# Side-chain swaps in a minibinder against a Paracoccaceae protein-tyrosine-phosphatase

Target, a protein-tyrosine-phosphatase from Paracoccaceae: MIVEVICHANICRSPVAAALLEQTSGLHVKSSGLHAVPNQPADRRMIEFLGGELSSLLGHRSSRFSDRKPPTADLVLVMERSQKRHVLELVPHLTGRTMLFGQWLEGEPDIADPFGRSDADYEFTIGLLRVAASTWLERLSGME

Starting minibinder: MTDEEAKKMFEEADKELEKVGNKNFRDIFKYLSKDFLEEIKFAGNLPEKDEEILKKVFLDGRGVVKMIAGKEALEILDKIYEKLKEIVKKANS

In silico complex, binder last:
Amino acid sequence: MIVEVICHANICRSPVAAALLEQTSGLHVKSSGLHAVPNQPADRRMIEFLGGELSSLLGHRSSRFSDRKPPTADLVLVMERSQKRHVLELVPHLTGRTMLFGQWLEGEPDIADPFGRSDADYEFTIGLLRVAASTWLERLSGME
Amino acid sequence: MTDEEAKKMFEEADKELEKVGNKNFRDIFKYLSKDFLEEIKFAGNLPEKDEEILKKVFLDGRGVVKMIAGKEALEILDKIYEKLKEIVKKANS
Repeated sequence: MIVEVICHANICRSPVAAALLEQTSGLHVKSSGLHAVPNQPADRRMIEFLGGELSSLLGHRSSRFSDRKPPTADLVLVMERSQKRHVLELVPHLTGRTMLFGQWLEGEPDIADPFGRSDADYEFTIGLLRVAASTWLERLSGME
Repeated sequence: MTDEEAKKMFEEADKELEKVGNKNFRDIFKYLSKDFLEEIKFAGNLPEKDEEILKKVFLDGRGVVKMIAGKEALEILDKIYEKLKEIVKKANS
């Protein structure tokens, strides 16, 4: 089973979200960005706020979703509703297989991009990613 | 169909699903229902597109249903899909 997590640039949100899912599960989890510059490292401030947690992020290199062959993911997770629309415009066959990363949280929130914002914004986004990831892991744990 | 008609249809279906006892299916069904509402709105609420959109949302979603709610949920999905299809046909006739 392949899960692909998508955000804007593939340096802050989606690399962390994918690492949270893959580290705790036996799932194959990949990440990309709708507007990514390829081959960029994960955001340094994200890594600093994580304090050494999710060590796989040190090797992360960004990928652009639209520059590659269509993904073969079984489930696609996006950070924002606008990103869901963008994915479906590019790959209509992902209708019904594209969901929000925050889907199971109260209010089904978009998860905002912390890049270039305050320390409080980074802490909030990381916290939200952790809770959202746990709700997904809870649901996916019974699949095997 | 209108947003109001679709919301009513899904509220009634959700009540039926409460009796089935598959929590994960009920959760994914609520998502697919919202996905349908978003897609008909995006398409301009054109009745002639409703059946196509229903098929895309619920049938293309079979893999996700199996993954989240289990293989046994596919029978539940197929039954509810046929009911939804009939309601959509009646609303648009």

Binding was never measured; all structures and outcomes described here came from computational prediction.

## Around target Arg85 and the Thr95–Arg97 loop

Round 1 introduced Gly61Ser into binder helix 3, and the swap was predicted to be tolerated. Gly61 had only grazed target Gly96, whereas serine rested against it. Binder Asp35 also gained a hydrogen bond to the backbone of target Gly96, and binder Glu39 met target Thr95. These additions brought no net benefit, so the starting design remained the reference, the best design so far.

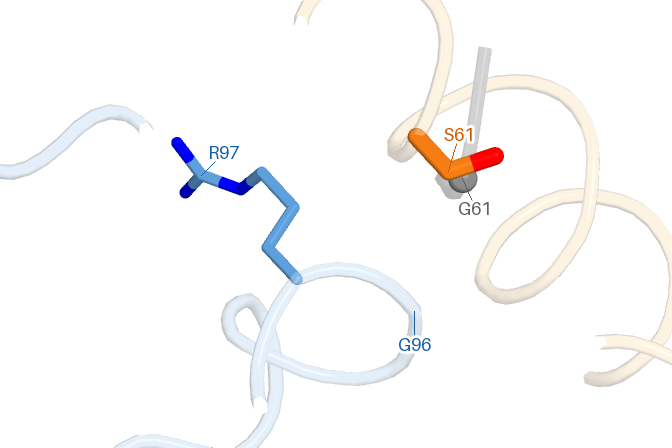
Gly61Ser near target Gly96 and Arg97, with the old side chain in gray, the new one in orange and target residues in blue. Only one of the repeated predictions is pictured each time, with dashes for its possible hydrogen bonds; the text counts only contacts that most of the models share.

In round 2, Phe42Gln in helix 2 was computed to be unfavorable. The phenyl ring had lain against target Arg85, but glutamine found no stable partner, and the salt bridge from binder Glu38 to target Lys84 disappeared. New contacts from binder Leu32 to target Gly96 and binder Glu39 to target Thr95 evidently did not compensate. Phe42 was retained.

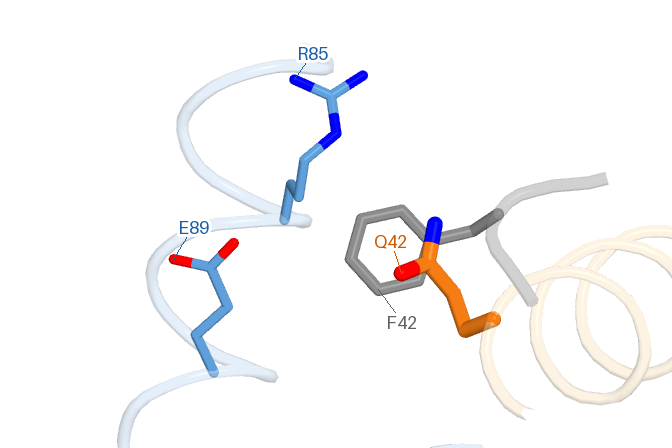
Phe42Gln with target Arg85 and Glu89.

Predicted affinity decreased with Lys56Ile, the helix 3 swap of round 3. Isoleucine leaned on target Thr95 as lysine had, but the bridge between binder Glu38 and target Lys84 was again lost. A branched, uncharged side chain may have suited this polar loop less well than a flexible, charged one, and the swap was dropped.

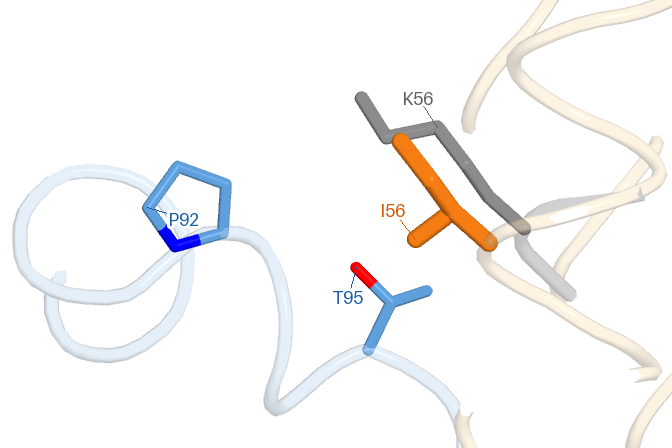
Lys56Ile beside target Pro92 and Thr95.

Round 4 tested the adjacent Val57Thr, which left predicted affinity essentially unchanged. These similarly shaped side chains both made only marginal contact with target Thr95 and Gly96, probably explaining why a hydroxyl mattered little. Binder Asp35 again bonded to the backbone of target Gly96, but the swap was not adopted.

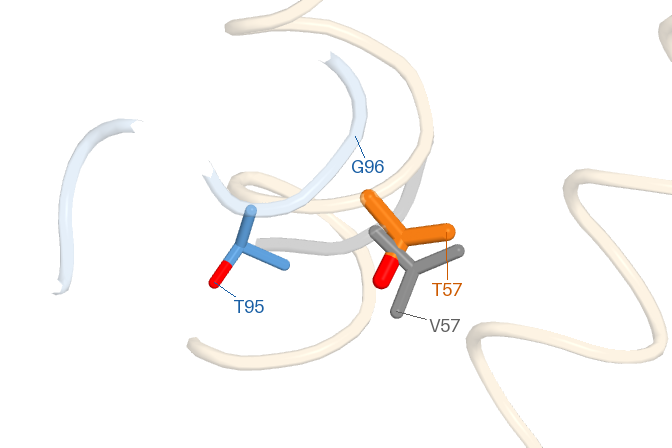
Val57Thr near target Thr95 and Gly96.

Gly61Ala/Val64Leu, in round 5, was expected to reduce affinity. In the reference, binder Gly61 skimmed target Gly96, and binder Val64 sat against target Leu75 and Arg97. The variant could not be placed reliably on the target, leaving its contacts unknown. Enlarging two residues on one face of helix 3 may have caused crowding, but neither could be blamed individually, and both were discarded.

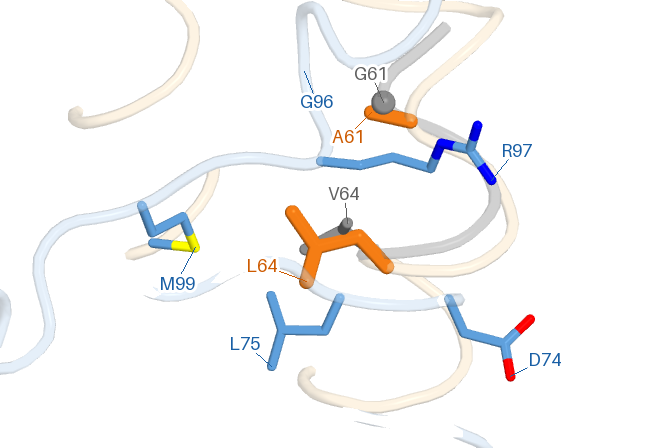
Gly61Ala/Val64Leu with target Asp74, Leu75, Gly96, Arg97 and Met99.

## Around target Met99 and Trp104

Ile28Gln in helix 2 was computed to be favorable in round 6. Isoleucine had made a nonpolar contact with target Met99; glutamine instead formed a hydrogen bond to target Gln103. Where a hydrophobic patch borders polar groups, an amide on a flexible chain can serve both, which plausibly accounted for the gain. This variant became the reference.

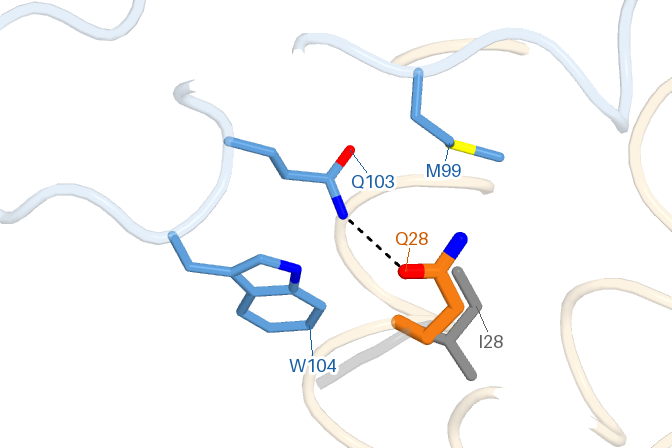
Ile28Gln among target Met99, Gln103 and Trp104.

Round 7 made Ile68Phe in helix 3, and predicted affinity decreased sharply. Isoleucine had nestled against target Trp104, Trp136 and Arg139, whereas the phenylalanine variant yielded no trustworthy binding arrangement. Although an aromatic ring might seem a good partner for tryptophans, it was perhaps too large and rigid for the space. Ile68 stayed.

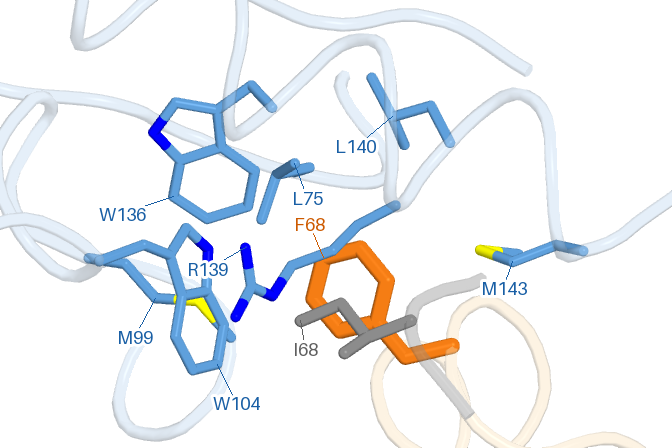
Ile68Phe surrounded by target Leu75, Met99, Trp104, Trp136, Arg139, Leu140 and Met143.

For Gly61Tyr, in round 8, the predicted effect was severely damaging. Binder Gly61 had lain just within reach of target Gly96 and Arg97, and with tyrosine the position of the binder became uncertain. Given that serine had been accepted, the likely explanation was a gap with room for a small side chain but not a ring. Glycine was kept.

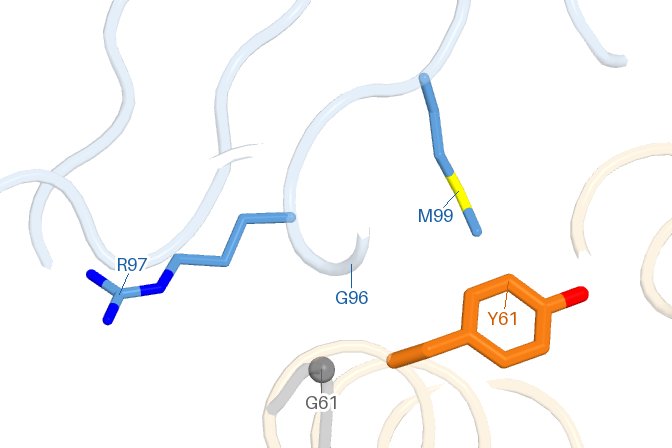
Gly61Tyr facing target Gly96, Arg97 and Met99.

## Beside target Thr95

In round 9, Glu39His in helix 2 was expected to reduce affinity. Glutamate had formed a salt bridge with target Arg85 and rested on target Thr95, while histidine merely brushed target Leu88 and Thr95. The loss of both a complementary charge and close packing probably contributed, and the reference was unchanged.

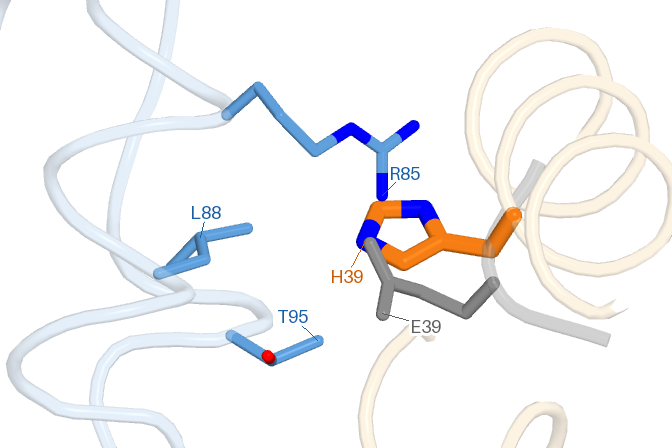
Glu39His with target Arg85, Leu88 and Thr95.

Asp60Gly, made in helix 3 in round 10, was predicted to be advantageous. Aspartate had made only glancing contact with target Arg97, and glycine was similarly loose against target Thr95, Gly96 and Arg97. Removing the side chain may have eased the approach to this loop, although such faint contacts did not establish a cause. The swap joined Ile28Gln in the reference.

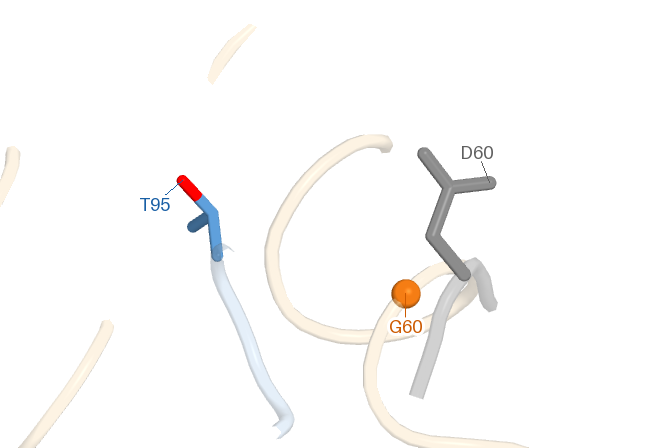
Asp60Gly next to target Thr95.

Round 11 examined Lys56His, which was computed to be strongly unfavorable. Histidine preserved the contact that lysine had made with target Thr95, but binder Glu39 lost its own contact with that residue. Like isoleucine, histidine lacks the reach and dependable positive charge of lysine. The small change in contacts did not explain so large an effect, and Lys56 was retained.

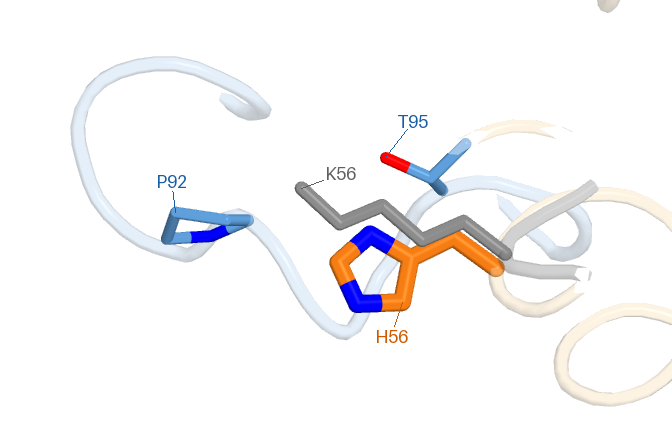
Lys56His alongside target Pro92 and Thr95.

## The helix 2 face and neighboring helix 3 positions

Predicted affinity increased in round 12 with Tyr31Phe/Phe42Tyr, both in helix 2. Binder position 31 gave up hydrogen bonds to target Lys84 and the backbone of target Thr98, while its ring stayed against target Met99 and Gln103. Binder position 42 remained on target Arg85 and gained a hydrogen bond to target Glu89. In effect, a hydroxyl moved from one ring to the other. Neither swap was tested alone, so the benefit belonged to the pair, and both entered the reference.

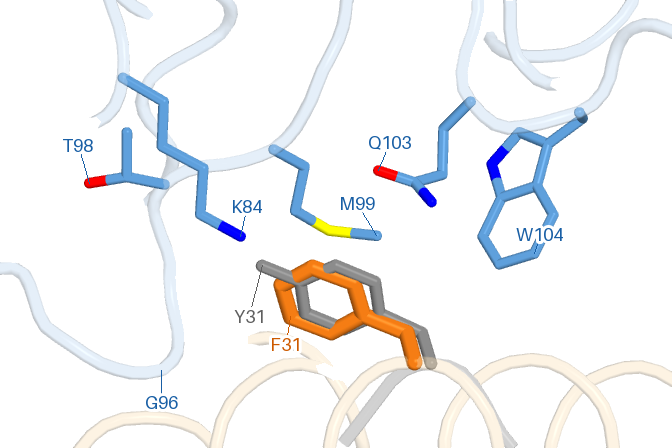
Tyr31Phe with target Lys84, Gly96, Thr98, Met99, Gln103 and Trp104.

Round 13 brought Asp27Pro into helix 2, with a neutral predicted effect. Proline maintained the contact with target Trp104 but could not reproduce the salt bridge from aspartate to target Arg139. Binder Lys23 also no longer lay close to that like-charged arginine, so relief of a repulsion may have offset the lost attraction. The reference kept Asp27.

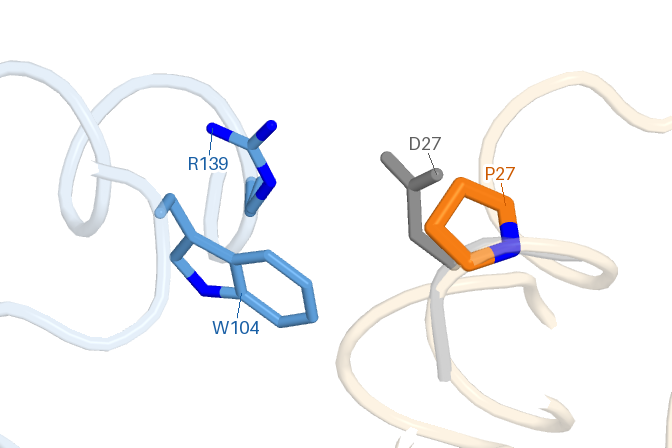
Asp27Pro near target Trp104 and Arg139.

Phe31Ser/Ile68Asp, in round 14, was expected to reduce affinity greatly. Binder Phe31 had covered target Met99 and Gln103, and binder Ile68 had lain against target Arg139; no dependable complex was obtained for the variant. Two hydrophobic side chains had become small polar ones, probably stripping away packing that a possible aspartate–arginine pair could not replace. Their separate effects were unresolved, and neither was carried forward.

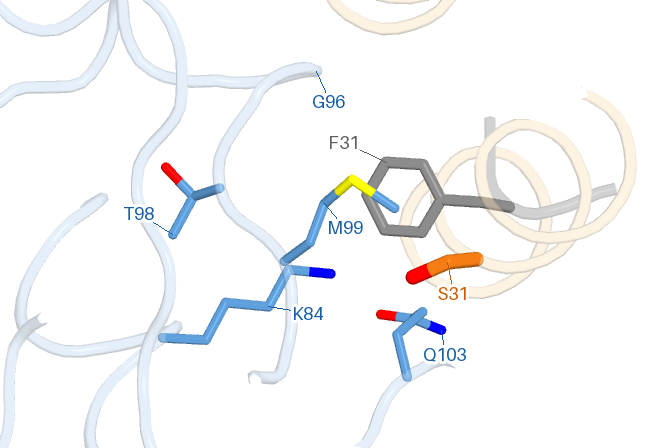
Phe31Ser, with the variant superimposed on the earlier design's pose, beside target Lys84, Gly96, Thr98, Met99 and Gln103.

In round 15, Tyr42Arg was predicted to be tolerated, with no gain over the reference. Tyrosine had packed against target Arg85 and bonded to target Glu89, whereas arginine scarcely reached Arg85. The salt bridge from binder Glu39 to target Arg85 also vanished. The contacts did not explain why these losses cost so little, but the result suggested that neither the ring nor that bridge was indispensable. Tyr42 remained.

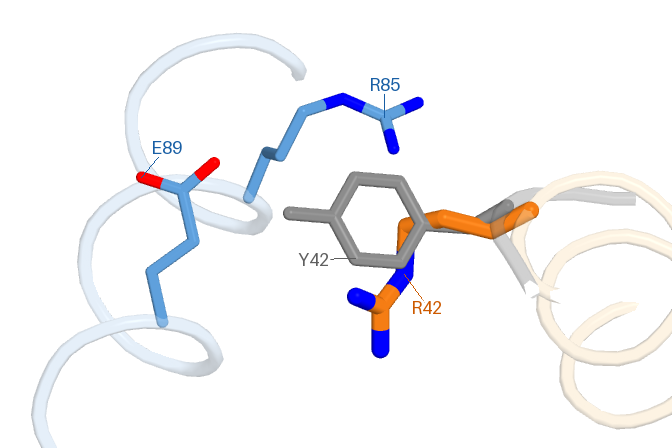
Tyr42Arg with target Arg85 and Glu89.

Round 16 combined Glu38Pro/Glu39Gly, and predicted affinity decreased steeply. The binder glutamates had paired with target Lys84 and Arg85, respectively, and Glu39 had also touched target Thr95. Without them, the model could not dock the binder convincingly. Proline and glycine both tend to destabilize helices, so distortion of helix 2 may have compounded the loss of charge. The pair was rejected.

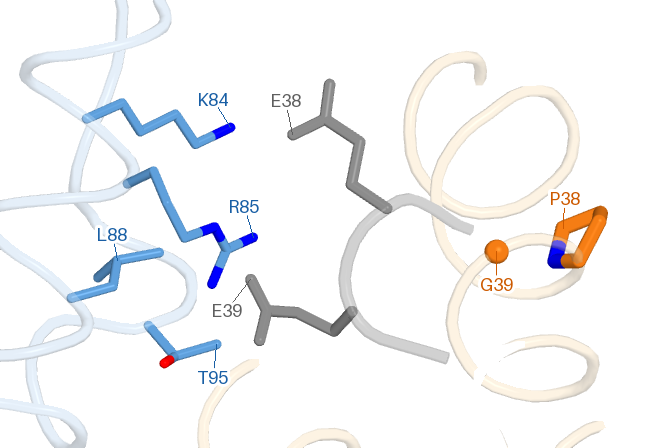
Glu38Pro/Glu39Gly, overlaid on the earlier design's pose, with target Lys84, Arg85, Leu88 and Thr95.

Lys56Val was computed to be unfavorable in round 17 and was not kept. Valine, like lysine, rested on target Thr95, so the contacts offered no explanation. Together with the isoleucine and histidine results, this suggested that the length, flexibility or charge of lysine mattered beyond simply touching the threonine.

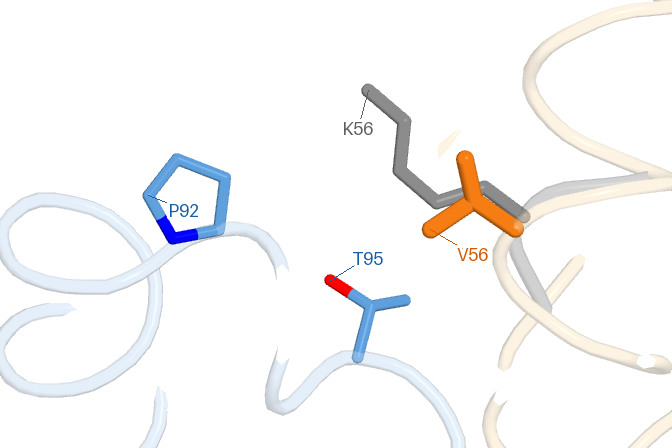
Lys56Val close to target Pro92 and Thr95.

## The interface as a whole

The best design carried Ile28Gln/Tyr31Phe/Phe42Tyr/Asp60Gly. Its interface was modelled with confidence, and its predicted affinity was far above that of the starting design.

Final minibinder: MTDEEAKKMFEEADKELEKVGNKNFRDQFKFLSKDFLEEIKYAGNLPEKDEEILKKVFLGGRGVVKMIAGKEALEILDKIYEKLKEIVKKANS

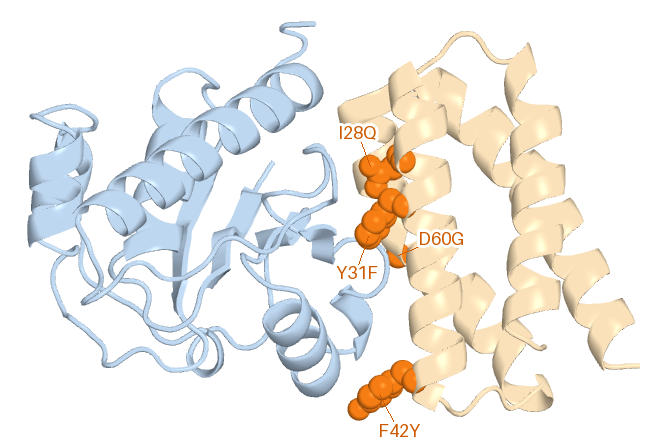
The whole final complex, with the target in pale blue, the binder in pale orange and side chains that differ from the start as orange spheres.

The predictions favored an acidic helix 2 face opposite the target's basic residues: binder Asp35 and Glu38 paired with target Lys84, and binder Glu39 with target Arg85. Binder Lys34 supplied the reverse pairing with target Glu108. The bridge from binder Asp27 to target Arg139 appeared dispensable.

Nonpolar packing complemented these charges. Binder Phe31 lay on target Met99 and Gln103, and was favored in combination with binder Tyr42, which spanned target Arg85 and Glu89. At binder position 42, arginine also served, whereas glutamine fell short of phenylalanine. Glutamine was preferred at binder position 28, although in the final model it rested on target Met99 without its earlier hydrogen bond. On helix 3, medium-sized hydrophobic residues met the target: binder Val64 against Leu75 and Arg97, binder Met67 against Met1 and Leu140, and binder Ile68 against Arg139.

Along the target's Thr95–Arg97 loop, the predictions favored glycine at binder position 60, glycine or serine at 61, and lysine at 56. They argued against bulky rings at binder positions 61 and 68, shorter replacements for Lys56, histidine at 39, jointly enlarging 61 and 64, small polar residues at both 31 and 68, and helix-breaking residues in place of the two glutamates at 38 and 39.